Replacements in a minibinder against a DUF4352 domain protein

The binder covered a patch of strand surface and the loops around it, among them an acidic, proline-rich stretch near the start of the target chain. The target was a DUF4352 domain-containing protein from Geodermatophilaceae, and the sequence used may be a single domain of it. Every structure and binding effect described here was predicted by computation, and none was measured.

Target sequence: MAAPTSTAPASASVAPAADTPEPTGPTEEADEPPPSLSPVALDQTAAVGNGIGAEVVSLEGIAGTAIGPGNVSGPALRVTVRLTNGTAEPVSLGGVAVELAWGPELVPASPLDDVSAAPFQGSVPAGGTAEGVYVFSIAEGDRAEVTLSVGYQAGAPFLVFTGDAS

Starting binder, 76 residues: SLERKKELLRKNKERLKAEAKKYGLTNKGHRKMYDKIIKGINEFLKSDVDDEEAFKKLMKDALIFYLWTANYYGSR

Predicted structure:
């Protein structure tokens, strides 16, 4: 069993194959954003064809705490995302982006710099897993249909989860 | 309602501007998308037409921009 914050290899988590574009990297001139993959349910694995997978480990309603200026304390969701690197190469986590939106209109849930937030950082070795924790301001009544989007590498398609997070 | 949609777009416009300032948008694709979204929001805000499709496209494009730029500038 891999620990939630460990880089230890995951022994059996192989995501189904689809097309995996190479990351464009910071020096390439990209004209268009990467595509988003078709959404999966919040309790399913979102996968890219080369063995990269993501899953939502937990969605937890909390009383979020605003640490910095411009943040507002209040009802929040704390989202724990696990990335599994089933590729043959290490994957840097410095560019991982996680966004939460709600409703069919995709209203952004503002990120909070809550003390419990622990975004992805470092790298995950081939065969390993890592977890990141993100906190988003979202009223309790707005959680019936959320969309969580994960950009795991620059240039790669976005992984998308939808569902009820009430 | 049209005024609710305008309020949501004003909030996205503020976030878009703040992130563009934060990142500097050195990538030409990012600047192109930023300019397109901002122009679309401004046109929506000036109009009295409750164009549901335009509204949803602007909201989705803003979300994609946030993901794309966080990926790019966070990896640097």
């Amino acid at each position: 069993m891999a620990a939630p914050t460990s880089t230890a290899p995951a022994s059996a988590s192989v995501a189904p194959a689809a097309d995996t574009p190479e990351p464009t990297g910071p020096t390439e001139e990209a004209d268009e954003p990467p595509p988003s993959l078709s959404p999966v349910a919040l309790d399913q694995t979102a996968a890219v064809g080369n063995g990269i997978g993501a899953e939502v480990v937990s969605l937890e309603g909390i009383a979020g705490t605003a640490i910095g200026p411009g943040n507002v304390s209040g009802p929040a969701l704390r989202v724990t995302v696990r990335l599994t690197n089933g590729t043959a190469e290490p994957v840097s986590l410095g560019g991982v982006a996680v966004e939460l939106a709600w409703g069919p209109e995709l209203v952004p849930a503002s990120p909070l710099d809550d003390v419990s937030a622990a975004p992805f950082q470092g790298s995950v070795p081939a065969g390993g897993t890592a977890e990141g924790v993100y906190v988003f301001s979202i009223a309790e009544g707005d959680r019936a249909e959320v969309t969580l989007s994960v950009g795991y590498q620059a240039g790669a398609p976005f992984l998308v989860f939808t569902g009820d997070a009430s | 309602s049209l005024e609710r949609k305008k309020e949501l777009l004003r909030k996205n416009k503020e976030r878009l501007k703040a992130e563009a300032k934060k990142y500097g948008l050195t990538n030409k694709g990012h600047r192109k998308m930023y300019d397109k979204i901002i122009k679309g929001i401004n046109e929506f805000l000036k109009s009295d037409v409750d164009d549901e499709e335009a509204f949803k496209k602007l909201m989705k494009d803003a979300l994609i921009f946030y993901l794309w730029t966080a990926n790019y500038y966070g990896s640097r």

The binder's third helix made most of the starting contacts. Its L67 lay on the target's strand surface, W68 lay against the acidic loop from A30 to P34, and N71 hydrogen bonded to the target backbone. From the first helix, R4 and R15 formed salt bridges with target E105 and E99. Each mutant was made from, and compared with, the best design so far, called the reference. All replacements were in the binder.

The M59K mutant looked like a large step backward in predicted binding. M59, in the third helix, had packed on target V107, whereas the lysine only grazed the loop from E105 to P108. The binder also lost its R4 salt bridge and the contact of K60 with target L106. A charged side chain was probably a poor cover for the nonpolar valine.

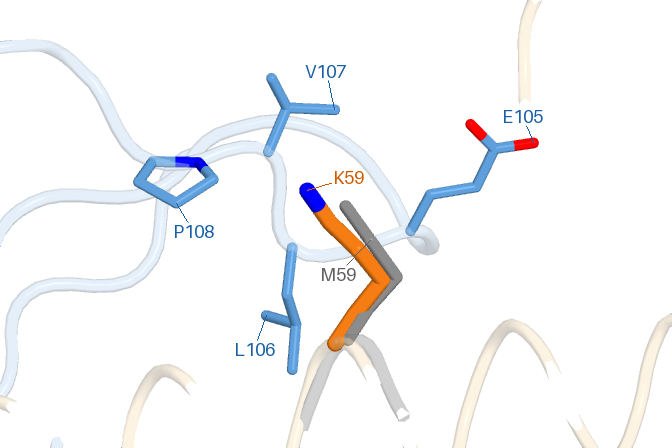
M59K beside target E105 to P108, with the old side chain in gray, the new one in orange and target residues in blue. Throughout, dashed lines are the polar contacts of just the one model drawn; the discussion ignores those that don't recur across predictions.

With W68Y in place, the binder was predicted to underperform the reference. The tryptophan had spanned target A30 to P34. Tyrosine kept A30, P33 and P34 but gave up D31 and E32, suggesting that the smaller ring covered too little of this extended loop.

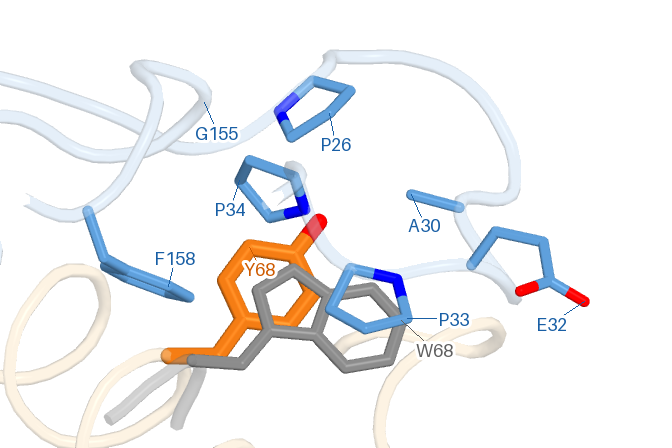
W68Y with target residues including A30, E32, P33 and P34.

With N12Y, the binder ranked far below the reference in predicted affinity. N12, in the first helix, had only brushed target P108. Tyrosine packed on V107 and P108 and hydrogen bonded to the P108 backbone. These added contacts did not explain the loss, though the ring may have been too bulky for the site.

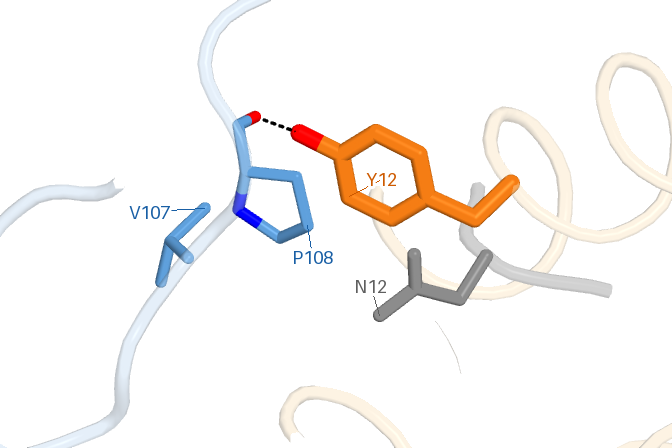
N12Y next to target V107 and P108.

For the I64E mutant, predicted affinity rose above that of the reference. The isoleucine, in the third helix, had packed on target P33 and F158, and glutamate kept only P33. Elsewhere, binder L8 gained target W102, R15 gained P111 and F55 gained V107, while the R4 salt bridge and the K60 contact with L106 disappeared. The benefit may have come from a subtly different seating of the helices, since the glutamate itself formed no new interaction. I64E was carried forward as the new reference.

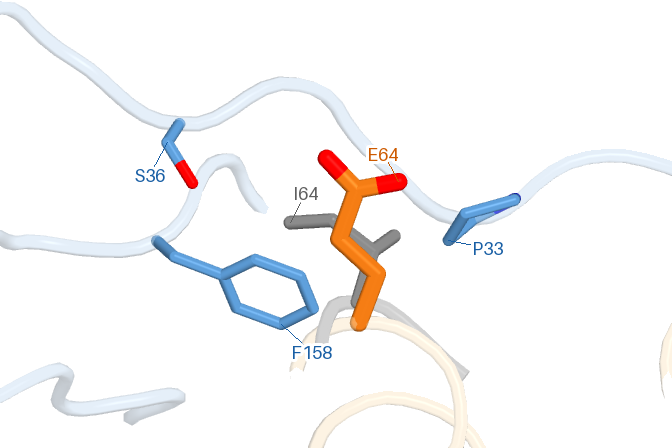
I64E with target P33, S36 and F158.

The affinity of the Y66F and L67I double mutant was estimated to be much lower than that of the reference. Without its hydroxyl, binder residue 66 kept target P108 but lost E99. Isoleucine at 67 kept E99, S149 and F158 but lost A97. The newly gained contacts of L8, R15 and F55 also vanished. Both replacements thinned the packing on the strands, and this mutant alone could not separate their effects.

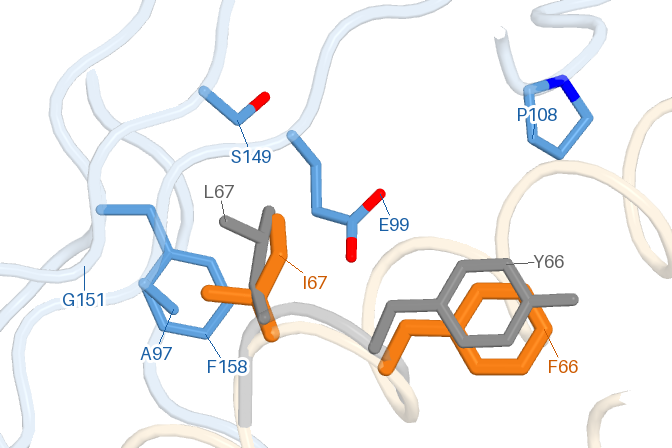
Y66F and L67I with target A97, E99, P108, S149, G151 and F158.

The M59Q mutant looked like a wash in predicted binding, and the reference stayed. Glutamine packed on target V107 and P108, as methionine did in the reference. Set beside the earlier lysine result, this suggested that the site accepted a neutral polar side chain of similar length, and that charge had been the difficulty.

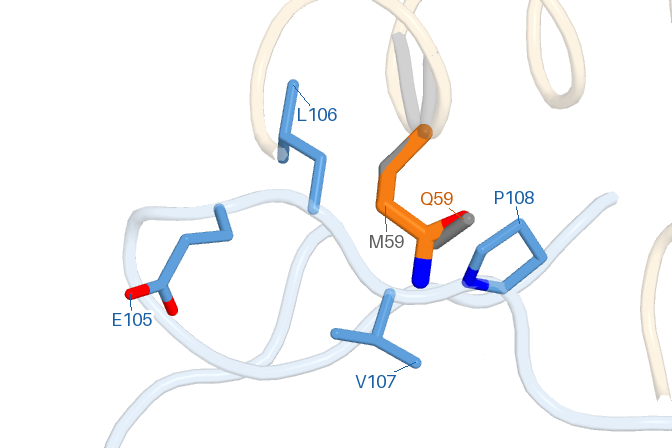
M59Q beside target E105, L106, V107 and P108.

With K56Y in place, the binder was computed to fall far short of the reference. K56, in the third helix, had rested against target E105, while tyrosine made only glancing contact with P104. Binder L8 and R15 also lost W102 and P111. A flexible, positive side chain plausibly suited the acidic loop better than a rigid ring did.

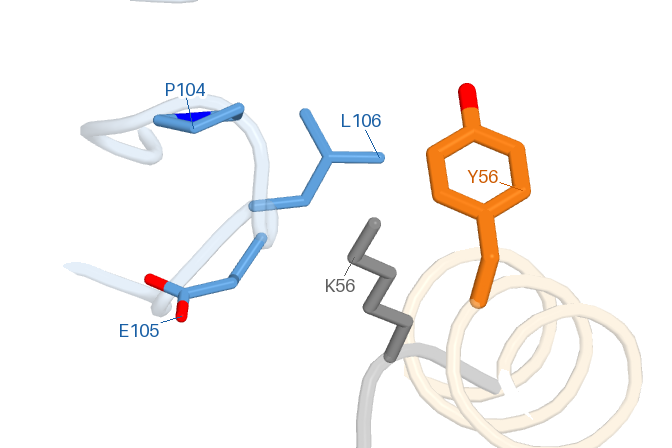
K56Y with target P104, E105 and L106.

With L8S, the binder likely ranked alongside the reference in predicted affinity, and the replacement was not kept. The leucine, in the first helix, had packed on target W102 and V107, whereas serine scarcely reached V107. Binder R4 gained a salt bridge with target D142. Either that bridge compensated, or the leucine's packing had contributed little.

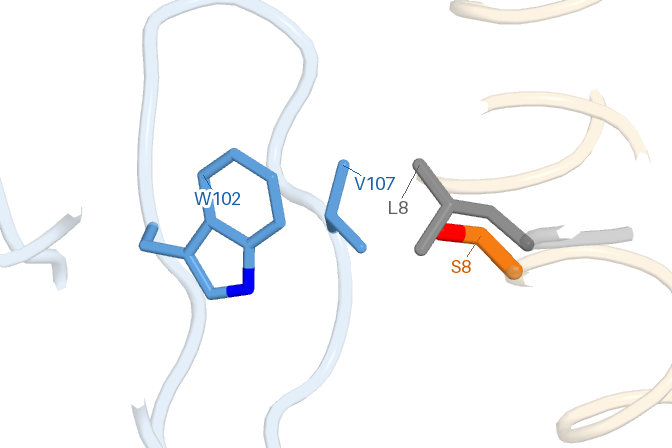
L8S near target W102 and V107.

For the N71Y mutant, predicted affinity fell sharply. The asparagine had hydrogen bonded to the backbone of target G95 and G151 and packed on G151 and A154. Tyrosine instead lay against P23, P34, P35, G155, A156 and F158, with hydrogen bonds to the G155 backbone. The whole binder shifted, and its L8 and M33 lost their packing. The small amide had probably fixed the helix against exposed backbone, in a space that could not take a ring.

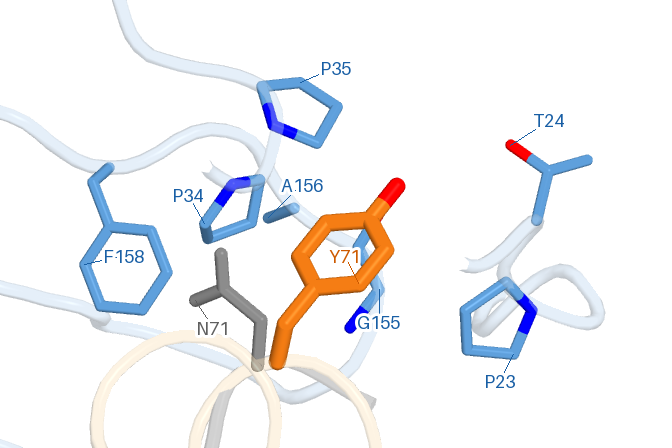
N71Y, with the old binder laid onto the new pose, among target residues including P34, P35, G155 and F158.

The affinity of the L67N and G74S mutant was estimated to be far below that of the reference. Asparagine at 67 kept target E99 and F158 but lost A97 and S149. Serine at 74, late in the third helix, only skimmed G94 and G95, like the glycine before it. The binder's L8, R15 and F55 again lost packing. A polar amide in place of the central leucine was the likelier cause, although it was not tested alone.

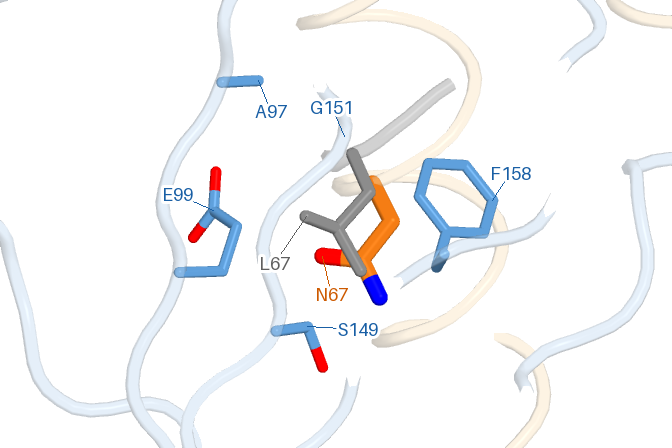
L67N with target A97, E99, S149, G151 and F158.

The N12Q and G74N mutant looked like an improvement in predicted binding. In the reference, N12 packed on target P108. Glutamine, one methylene longer, kept that packing and added a hydrogen bond to the P108 backbone. N74 remained only marginally in contact with G94 and G95, though replacing glycine may have steadied the helix. Neither replacement could be credited alone, especially as tyrosine at 12 had also bonded to that backbone without benefit. Both joined I64E in the new reference.

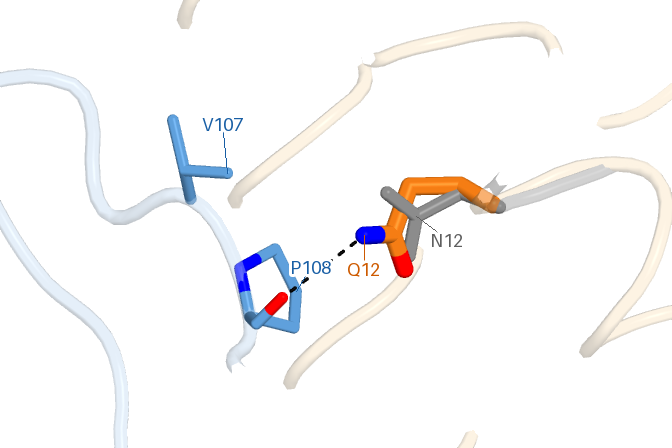
N12Q next to target V107 and P108.

With Q12Y and R76G in place, the binder was predicted to underperform the reference by a wide margin. Tyrosine still packed on target P108 but lacked the glutamine's hydrogen bond, and binder L8, R15 and F55 lost W102, P111 and V107. The terminal residue 76 had no persistent target contact in either form. Since tyrosine at 12 had already fared badly alone, it was the stronger suspect.

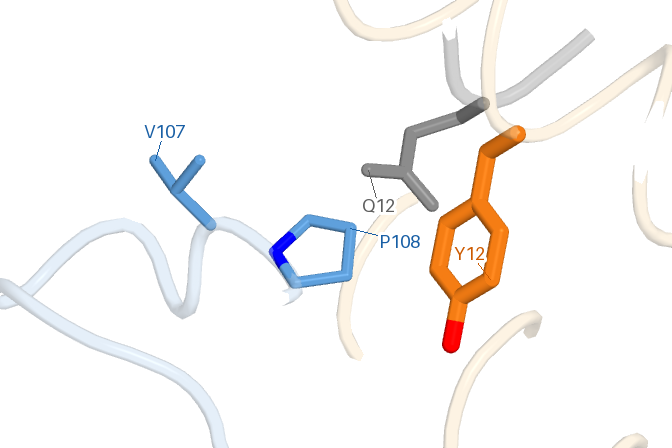
Q12Y next to target V107 and P108.

With L63S and Y72F, the binder ranked below the reference in predicted affinity. L63, in the third helix, had packed on target E99, A101 and P108, whereas serine only grazed L106 and P108. Phenylalanine at 72 traded the tyrosine's hydrogen bond with E28 for packing along P26 to E28. Lost nonpolar bulk, the lost hydrogen bond or both could have been responsible.

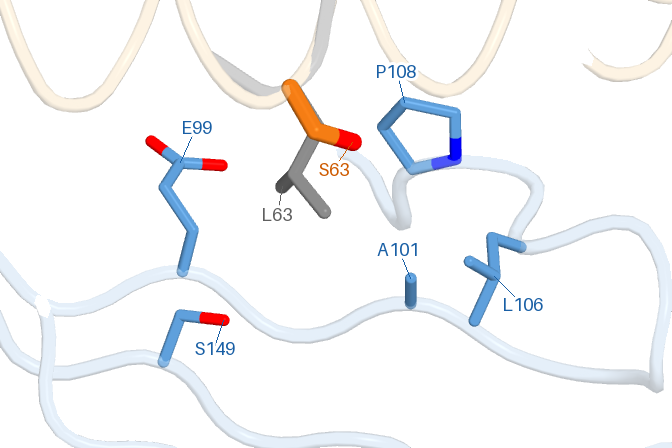
L63S with target E99, A101, L106, P108 and S149.

For the L67I mutant, predicted affinity stayed level, and the reference was retained. Isoleucine held target E99 and F158 but lost A97 and S149, while binder E64 picked up F158. A similarly sized aliphatic residue was evidently tolerated. This pointed to Y66F, or to the combination, as the problem in the earlier double mutant, although the reference had changed since then.

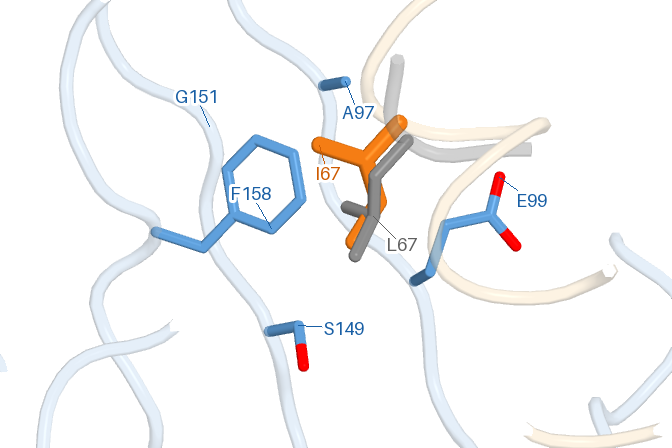
L67I with target A97, E99, S149, G151 and F158.

The affinity of the R4W and L63K mutant was estimated to be lower than that of the reference. R4 had only brushed target W102 and D142, and tryptophan packed on W102. Lysine at 63 hydrogen bonded to S149 but gave up the leucine's packing on E99, A101 and P108. As with serine, a polar residue at 63 accompanied a predicted loss, though each had come with a second replacement.

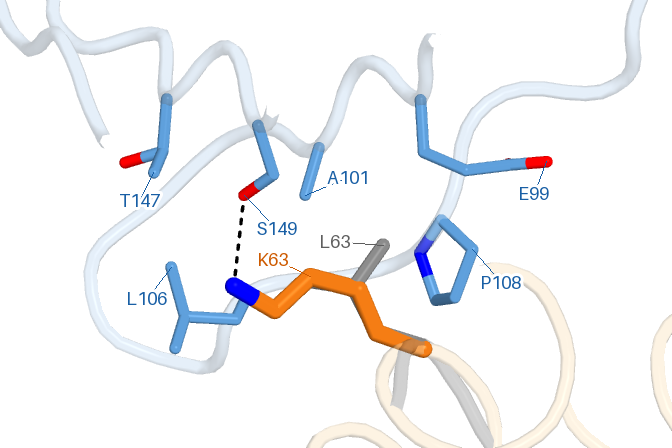
L63K with target residues including E99, A101, P108 and S149.

The W68F and Y72M mutant looked like a major step backward in predicted binding. Of the target loop that tryptophan had covered, phenylalanine retained only P34. Methionine at 72 lost the hydrogen bond to E28 and lay loosely near P26 and A154. The binder shifted, gaining salt bridges from its R4 and K36 to target E105 and D31, but losing the Q12 hydrogen bond. The result agreed with W68Y in favoring the larger ring, though Y72M may have contributed.

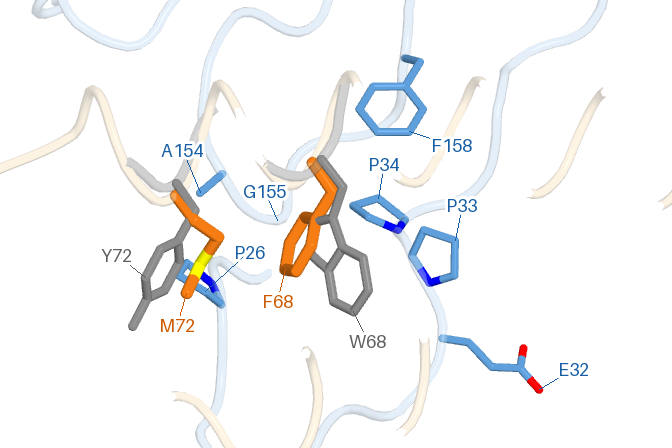
W68F and Y72M with target residues including P26, E32, P33, P34 and A154.

With F55W and L67F in place, the binder was computed to bind far more weakly than the reference. Tryptophan at 55, in the third helix, packed on target E105 and V107 as phenylalanine had. F67 kept all the leucine's partners and added V150 and G151. The contacts did not account for the loss, though either larger ring might have crowded the interface.

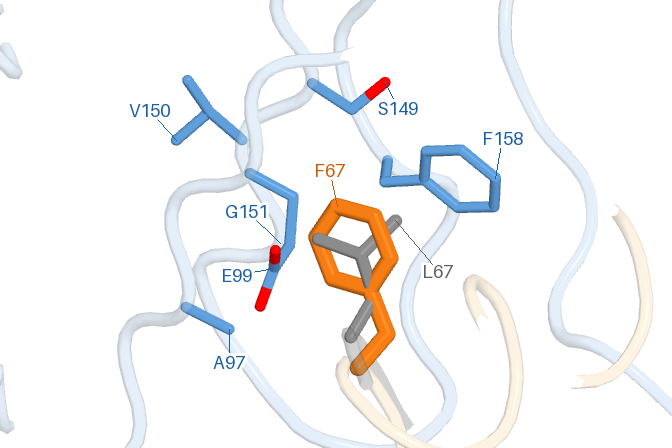
L67F with target A97, E99, S149, V150, G151 and F158.

With R15I, the binder ranked below the reference in predicted affinity. The arginine had formed a salt bridge with target E99 and packed on P111, whereas isoleucine made no lasting target contact. The Q12 hydrogen bond and the packing of L8 on W102 also went. A short, uncharged side chain apparently could supply neither the reach nor the charge that paired with the glutamate.

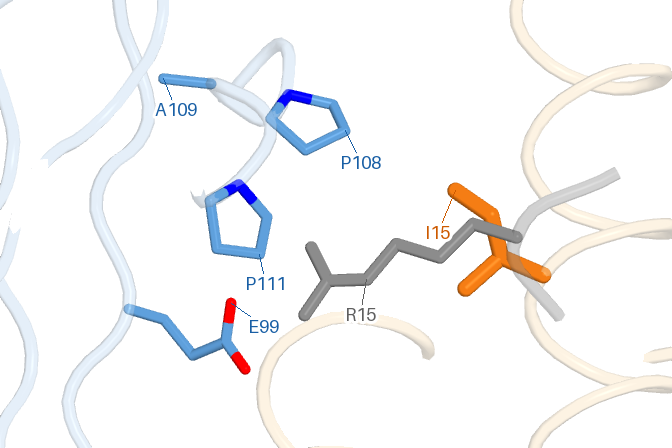
R15I with target E99, P108, A109 and P111.

The best design overall carried N12Q, I64E and G74N. It was predicted to bind better than the starting design, and its interface was modelled with confidence.

Final binder: SLERKKELLRKQKERLKAEAKKYGLTNKGHRKMYDKIIKGINEFLKSDVDDEEAFKKLMKDALEFYLWTANYYNSR

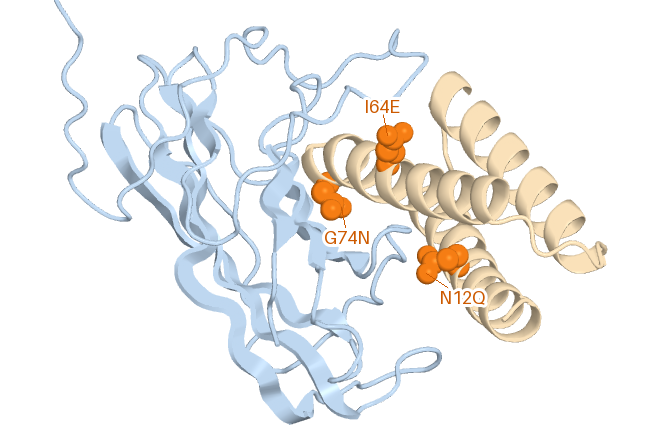
The final complex, with the target in pale blue, the binder in pale orange and the side chains that differ from the start as orange spheres.

The predictions favored a binder that laid its third helix across the strands and held the loops on either side. The clearest preferences, each from a single replacement, were tryptophan at binder position 68 along target A30 to P34, asparagine at 71 against the G95 and G151 backbone, lysine at 56 beside E105, and arginine at 15 paired with E99. Position 67 suited a medium aliphatic side chain, leucine or isoleucine, over E99 and F158. Position 59 suited a neutral one, methionine or glutamine, over V107 and P108. Glutamate was preferred to isoleucine at 64, while position 8 tolerated serine.

On the weaker evidence of paired replacements, the predictions also favored leucine at 63, tyrosines at 66 and 72, and glutamine at 12 together with asparagine at 74. They disfavored tyrosine at 12, 56 and 71, lysine at 59 and a smaller ring at 68, and probably polar residues at 63 and 67. Extra contacts from a bulkier side chain repeatedly failed to improve predicted binding, so the size and chemistry suited to each site were a better guide than added contact alone.